# Editing a nanobody against a YciI family protein

The target is a YciI family protein from Nevskia, or possibly one domain of it.

Target sequence: MKHFLVESTYLVPLATLETVRGAHRVYLQAGIDQGMVLCAGPQASGVGGVILVRGDSQETIEAFFASDPYVREGFARYRYVEFKPVLHAPLLADWTGAA

Starting nanobody, numbered sequentially along the chain: QVQLVESGGGPVEAGGSLRLSCAASGRTSDIDFMAWFRQAPGKEREFLSVLAWKYGPASIADSVKGRFTMSRDPAKITVYLQMNGLKPEDTAVYYCAANSDRSFLHLRDPEQYDDWGQGTQVTVSS

Predicted complex (target, then binder):
Amino acid sequence: MKHFLVESTYLVPLATLETVRGAHRVYLQAGIDQGMVLCAGPQASGVGGVILVRGDSQETIEAFFASDPYVREGFARYRYVEFKPVLHAPLLADWTGAA
Amino acid sequence: QVQLVESGGGPVEAGGSLRLSCAASGRTSDIDFMAWFRQAPGKEREFLSVLAWKYGPASIADSVKGRFTMSRDPAKITVYLQMNGLKPEDTAVYYCAANSDRSFLHLRDPEQYDDWGQGTQVTVSS
Repeated sequence: MKHFLVESTYLVPLATLETVRGAHRVYLQAGIDQGMVLCAGPQASGVGGVILVRGDSQETIEAFFASDPYVREGFARYRYVEFKPVLHAPLLADWTGAA
Repeated sequence: QVQLVESGGGPVEAGGSLRLSCAASGRTSDIDFMAWFRQAPGKEREFLSVLAWKYGPASIADSVKGRFTMSRDPAKITVYLQMNGLKPEDTAVYYCAANSDRSFLHLRDPEQYDDWGQGTQVTVSS
């Protein structure tokens, strides 16, 4: 089990991004329901978003995000940063475990 | 306007399975989201699942996660609710709903859906 910070960068104006934002949120909720996504949200700067995710490999995580409405429509570019969650709050023991 | 017709309900014994269908017709190109809800007697409508029609993956309510699965068939313009491990507390009228507003952010709220089916009764005996 590997853990990633996924940083998105929006490639289109916010108004265009909003045409699929509802679908994007349903997509991420499905990832949360599967135990892959811990949390996600827009950056305060407004230039993109952040997603905390786990999976077997970066290739697996990229395959998951390939059908994300933001990626599929070409409205955002995703960058993947693998990390090891060596420190975590007790609440997150199950999500960060099995490493 | 989208017309929705649910089917597949009926009586079932506890522990059994049912597959509900909801066929859409009319202005189906306008559909952005489709969802399943249920309503037990004397209770408010409860959210079960939603998917974005173009993209496919569904979100499932915690109360039925692991037992219920939502899917779609684009060729038949139909969504399904597969219900496994049914319990007496699953007894309700099950509704299909559709939304055509892509800016929609509160998809678990039944008031956010424009079109509804007539409902199909599921009755789980113990």

All structures and outcomes described here are computed predictions, and none has been verified by measurement.

## 1. Y55G and R102S

The binder's Tyr55, in CDR2, rests against target Ala23, Pro69 and Arg72 and hydrogen-bonds to Glu73. Its Arg102, in CDR3, grazes target Glu18, Thr19 and Gly22. Replacing them with glycine and serine is predicted to be deleterious, so the starting design remains the running best. The variant has no reliable placement on the target. Loss of the tyrosine ring is a plausible cause, although the edits cannot be separated.

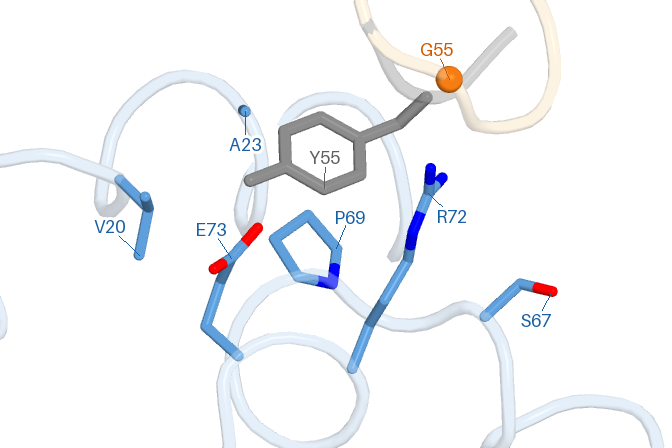
Y55G laid onto the earlier pose near target Ala23, Pro69, Arg72 and Glu73, with the old side chain gray, the new one orange and target residues blue. Only one of the repeated predictions is pictured each time, with dashes for its possible hydrogen bonds; a bond that most other predictions lack is treated as absent in the text.

## 2. V50F and P57W

Aromatic rings replace the binder's Val50, which brushes target Val26, and its Pro57, which lies against target Tyr27. The pair is computed to be unfavorable. No clear binding geometry emerges, perhaps because one or both rings exceed the available space.

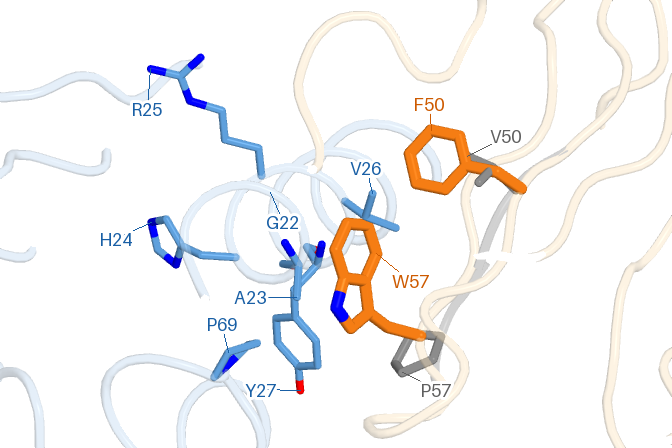
V50F and P57W laid onto the earlier pose near target Val26, Tyr27 and Pro69.

## 3. Y55T and L105W

Threonine takes the place of binder Tyr55 beside target Ala23, Pro69, Arg72 and Glu73, and tryptophan replaces binder Leu105, which leans on target Arg25. The predicted effect is deleterious, and the new contacts are uncertain. Threonine keeps a hydroxyl but probably lacks the reach of tyrosine, though the bulky tryptophan may also contribute.

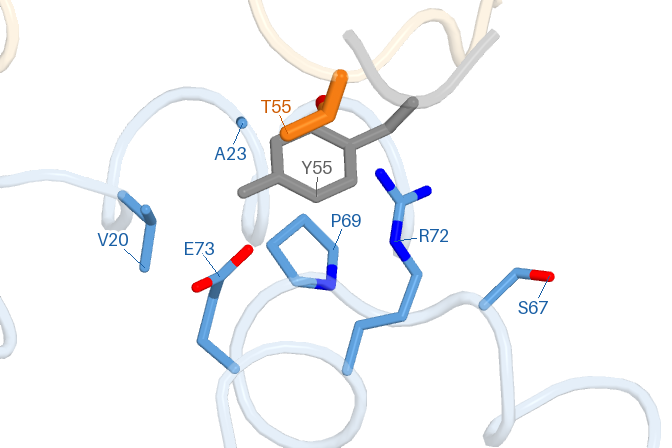
Y55T with target Ala23, Pro69, Arg72 and Glu73.

## 4. R108I

The binder's Arg108, in slight contact with target Gln29, becomes isoleucine. This edit is computed to be unfavorable and leaves the complex poorly defined. So marginal a contact does not explain the result, although a branched hydrocarbon may suit this part of CDR3 poorly.

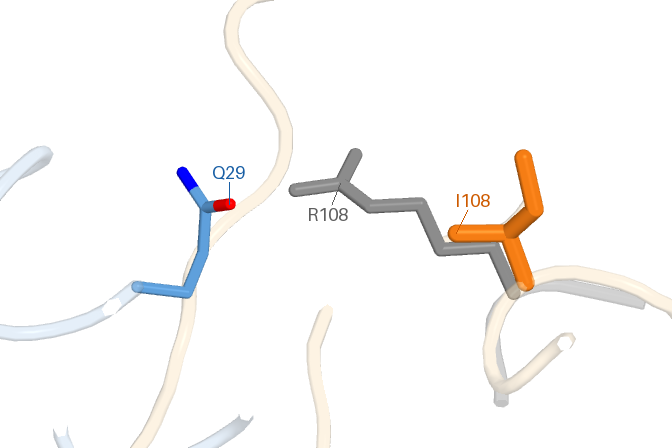
R108I with target Gln29.

## 5. L51D

Aspartate replaces binder Leu51, a CDR2 residue that only just reaches target Val26. The variant is predicted to be deleterious, with no dependable pose. The cause may be indirect, since a charge in place of leucine could disturb the packing that supports the loop.

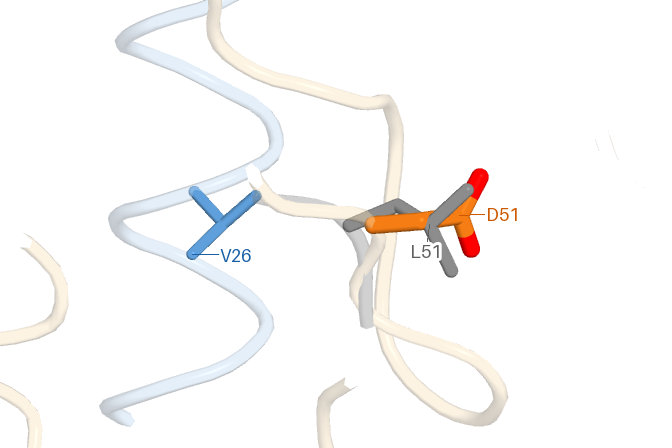
L51D laid onto the earlier pose near target Val26.

## 6. F33Y and S59G

The binder's Phe33, in CDR1, covers target Gly22, Ala23 and Val26, while its Ser59 touches target Gln29 and hydrogen-bonds to Asp33. Adding a hydroxyl to the first and removing the side chain of the second is computed to be unfavorable. The resulting contacts cannot be assigned. A polar group on a nonpolar patch, a lost hydrogen bond, or both could be responsible.

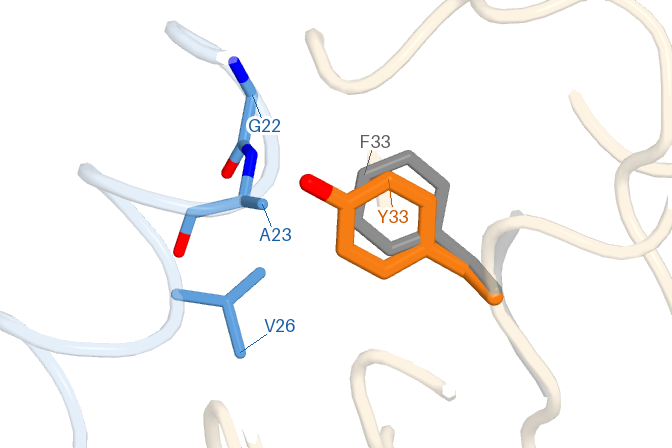
F33Y laid onto the earlier pose near target Gly22, Ala23 and Val26.

## 7. P57F and L105E

Binder Pro57, against target Tyr27, becomes phenylalanine, and binder Leu105, against target Arg25, becomes glutamate. This variant is predicted to be strongly beneficial and becomes the running best, carrying both edits forward.

The new ring spans target Ala23, Val26, Tyr27 and Pro69, whereas the glutamate finds no lasting partner. Elsewhere, binder Val50 settles against target Val26, and the backbones of binder Arg102 and target Gly22 form a hydrogen bond. Binder Lys65 trades its salt bridge with target Asp33 for a hydrogen bond to that residue's backbone. Broader hydrophobic coverage is a likely source of the gain, but neither edit is tested alone.

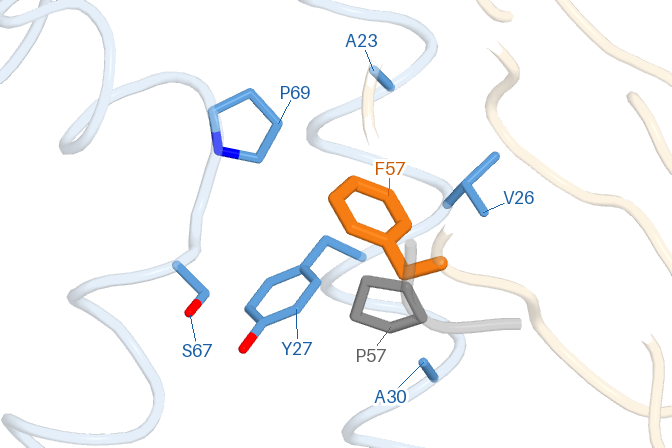
P57F with target Ala23, Val26, Tyr27 and Pro69.

## 8. F104L and L107F

Two CDR3 positions exchange side chains. Binder Phe104 lies on target Gly22 and Arg25, with a hydrogen bond from its backbone to the arginine, and binder Leu107 skims target Gly22 and Val26. The exchange is computed to be favorable, and both edits enter the running best.

Binder Phe107 now presses on target Val26 and Gln29. Binder Leu104 keeps only light contact, and binder Arg108 loses its packing against target Gln29. An aromatic ring may be more useful over the nonpolar valine than beside the arginine.

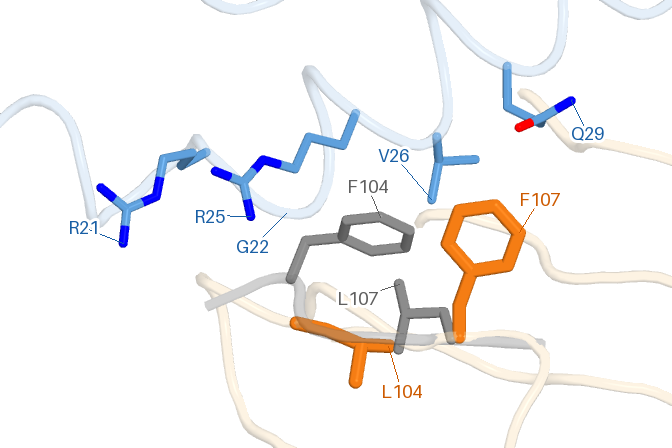
F104L and L107F with target Gly22, Arg25, Val26 and Gln29.

## 9. R108K

Lysine replaces binder Arg108, which lightly touches target Gln29. The edit is predicted to be neutral and is not kept. Lysine makes no persistent contact with the target, suggesting that the arginine's contact contributes little.

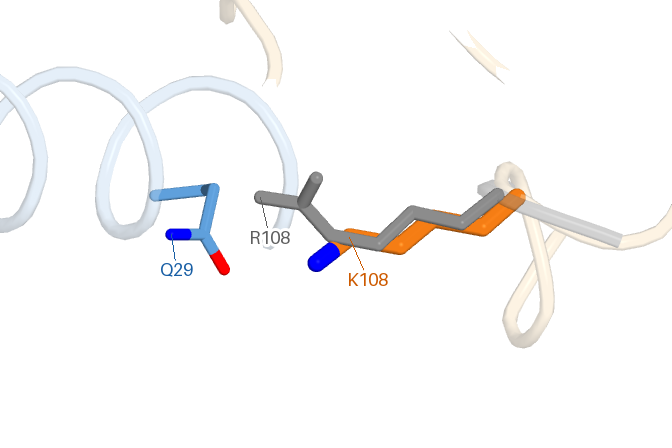
R108K with target Gln29.

## 10. S103D

Binder Ser103, in glancing contact with target Glu18, Arg21, Gly22 and Arg25, becomes aspartate. The predicted effect is beneficial, and S103D joins the running best.

The aspartate forms salt bridges with target Arg21 and Arg25, fits against Glu18 and Arg21, and hydrogen-bonds through its backbone to Arg25. That arginine also gains a hydrogen bond with the backbone of binder Leu104, while losing a salt bridge it had by now formed with binder Glu105. Pairing with the arginines apparently outweighs both this loss and the nearby negative charge of target Glu18.

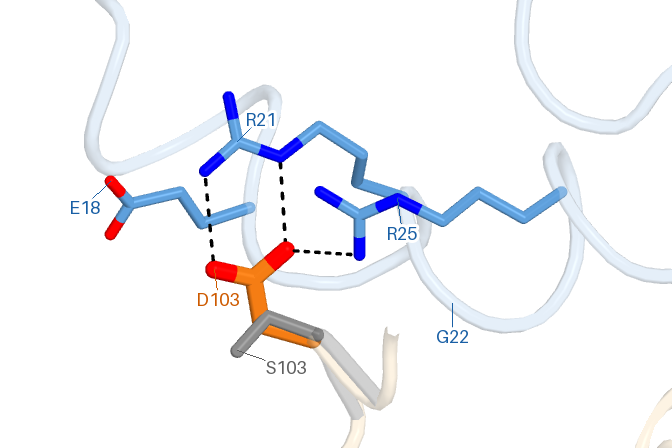
S103D with target Glu18, Arg21, Gly22 and Arg25.

## 11. D103E

Binder Asp103, bridging target Arg21 and Arg25, is lengthened by one methylene group. This is computed to be strongly unfavorable, so aspartate stays. Glutamate still pairs with target Arg21 and remains near Glu18, but no longer engages Arg25. The backbone hydrogen bonds of binder Arg102 and Leu104 disappear, as does the packing of binder Glu105 on target Arg25. Since the charge is unchanged, the shorter side chain probably matters for seating the whole loop.

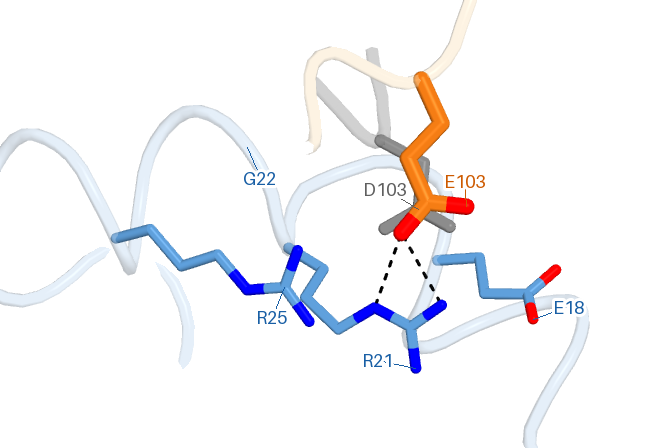
D103E with target Glu18, Arg21, Gly22 and Arg25.

## 12. F57L and A58F

Leucine replaces binder Phe57 on target Ala23, Val26, Tyr27 and Pro69, and phenylalanine replaces binder Ala58, which grazes target Val26 and Ala30. Together they are predicted to be deleterious. The leucine retains only target Tyr27 and Pro69, and the new ring makes no more contact than alanine did. Reduced coverage of the hydrophobic patch is the likely cost.

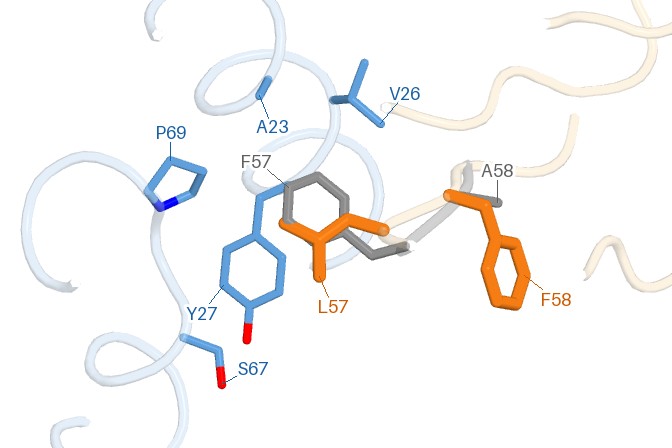
F57L and A58F with target Ala23, Val26, Tyr27 and Pro69.

## 13. R108N

In the running best, binder Arg108 hydrogen-bonds to target Gln29. Changing it to asparagine is computed to be neutral, and arginine is retained. Asparagine has no stable target contact, so the bond appears dispensable. With lysine also tolerated, but not isoleucine in the starting design, polarity may matter more here than charge.

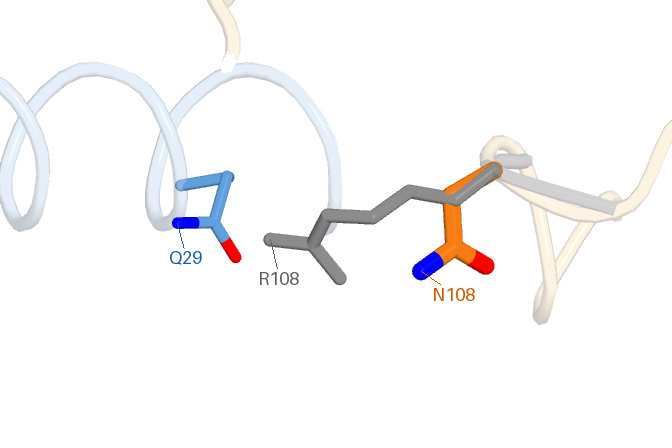
R108N with target Gln29.

## 14. S59G and D103S

Binder Ser59, which contacts target Gln29 and Asp33, becomes glycine, while binder Asp103, paired with target Arg21 and Arg25, reverts to serine. The variant is predicted to be strongly deleterious.

The glycine makes only faint contacts, and the restored serine holds only target Glu18. Binder Lys65 and Leu104 lose their hydrogen bonds to the target. New packing of binder Ala52 on target Val26 and a salt bridge from binder Glu105 to target Arg25 do not compensate. Variant 10 suggests that the reversion explains part of the loss, and S59G may add to it.

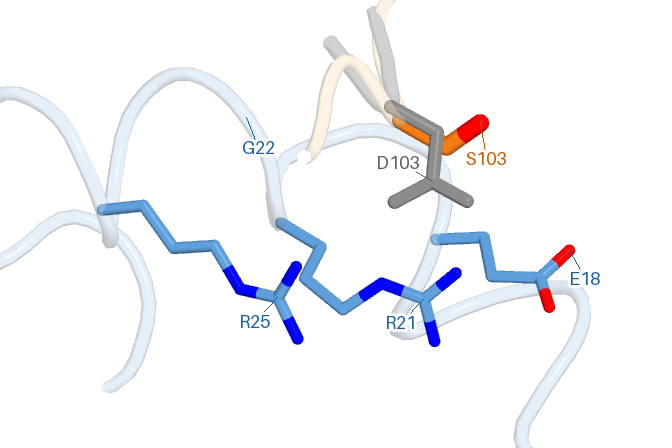
D103S with target Glu18, Arg21, Gly22 and Arg25.

## 15. V50F and Y55E

Phenylalanine replaces binder Val50 against target Val26, and glutamate replaces binder Tyr55 beside target Ala23, Pro69, Arg72 and Glu73. The computed effect is strongly unfavorable, and no trustworthy complex results. The phenylalanine may crowd the interface, while the glutamate gives up a ring and could repel target Glu73.

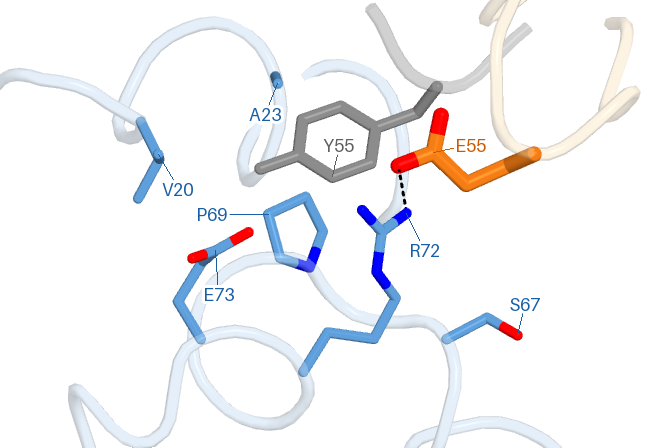
Y55E with target Ala23, Pro69, Arg72 and Glu73.

## 16. K54F and S59I

Binder Lys54 forms a salt bridge with target Glu73, and binder Ser59 touches target Gln29 and hydrogen-bonds to Asp33. Making both hydrophobic is predicted to be deleterious. The phenylalanine scarcely reaches target Glu73. The isoleucine lies on target Val26, Gln29 and Ala30, but Asp33 loses its bonds to the serine and to the backbone of binder Ile60. The added packing seems not to repay the lost polar interactions.

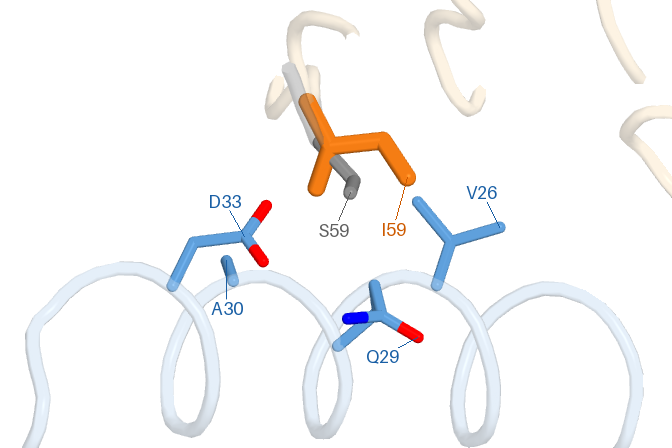
S59I with target Val26, Gln29, Ala30 and Asp33.

## 17. V50R and L104S

Binder Val50, against target Val26, becomes arginine, and binder Leu104, whose backbone bonds to target Arg25, becomes serine. This combination is computed to be strongly unfavorable, with the binder's position left unresolved. Burying a long, charged side chain against valine is probably costly, and serine could also loosen CDR3.

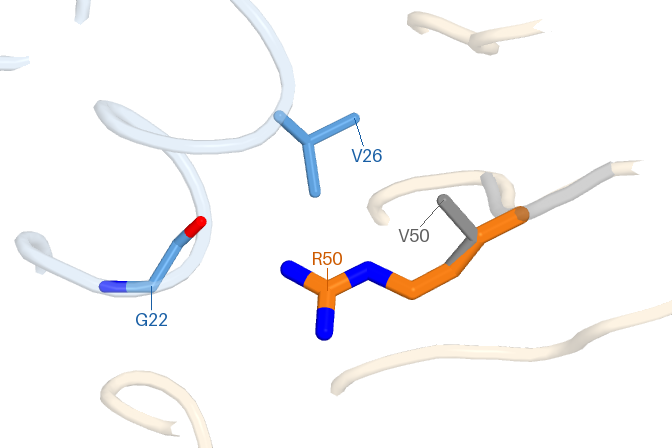
V50R laid onto the earlier pose near target Gly22 and Val26.

## 18. F57Y and S59I

Binder Phe57, on target Ala23, Val26, Tyr27 and Pro69, acquires a hydroxyl, while isoleucine replaces binder Ser59 beside target Gln29 and Asp33. The pair is predicted to be deleterious.

The tyrosine hydrogen-bonds to the backbone of target Ala23 and keeps the ring's other contacts. The isoleucine again meets target Val26, Gln29 and Ala30, while Asp33 loses its hydrogen bonds with binder Ser59 and Ile60 and its packing with binder Lys65. The resemblance to variant 16 points toward S59I without isolating it.

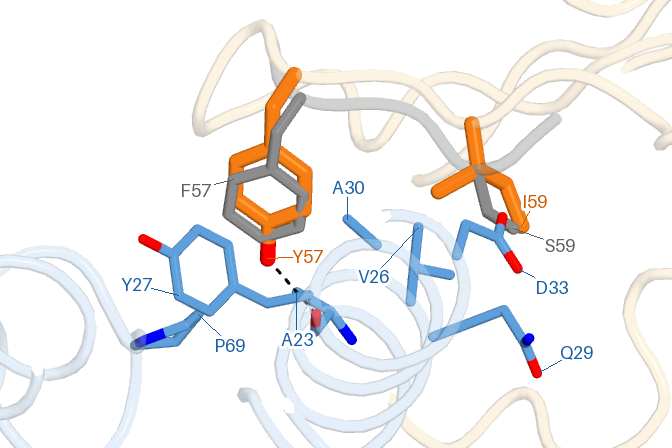
F57Y and S59I with target Ala23, Val26, Tyr27, Gln29, Asp33 and Pro69.

## 19. D32E and N99S

Binder Asp32 in CDR1 and Asn99 in CDR3, neither in sustained contact with the target, become glutamate and serine. The edits are predicted to be neutral and are not kept. The new residues also stay clear of the target, which probably explains why these mild changes matter little.

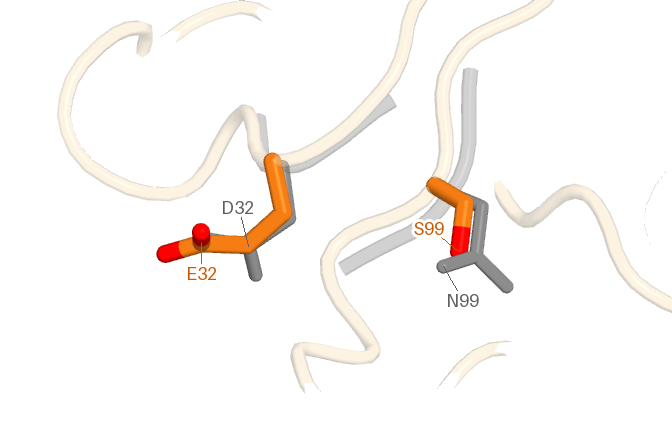
D32E and N99S, with no target residue close enough to be drawn.

## The final design and what the target favors

The best design is variant 10, which carries P57F, S103D, F104L, L105E and L107F and is predicted to be far more favorable than the start.

Final sequence: QVQLVESGGGPVEAGGSLRLSCAASGRTSDIDFMAWFRQAPGKEREFLSVLAWKYGFASIADSVKGRFTMSRDPAKITVYLQMNGLKPEDTAVYYCAANSDRDLEHFRDPEQYDDWGQGTQVTVSS

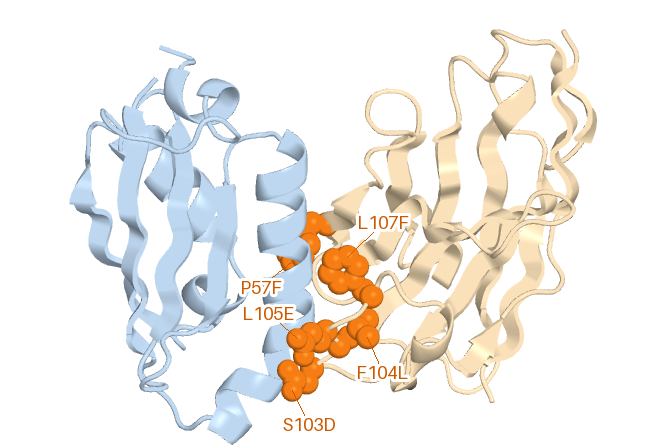
The final complex, with the target pale blue, the binder pale orange and side chains that differ from the start as orange spheres.

The predictions favor a binder that covers the nonpolar surface around target Ala23, Val26, Tyr27 and Pro69 with aromatic rings, here Phe33, Tyr55, Phe57 and Phe107, alongside a compact Val50. They also favor closely fitted polar contacts around this patch. The clearest is a short acidic side chain at binder position 103, facing target Arg21 and Arg25. Binder Ser59 and the Ile60 backbone hydrogen-bond to target Asp33, and binder Lys54 and Tyr55 engage target Glu73.

Single edits argue against glutamate at binder position 103, aspartate at 51 and isoleucine at 108, where lysine and asparagine are tolerated. With less certainty, because the edits come in pairs, the predictions also disfavor bulk or charge at 50, removing the ring at 55 or 57, and trading the polar contacts at 54 and 59 for hydrophobic side chains.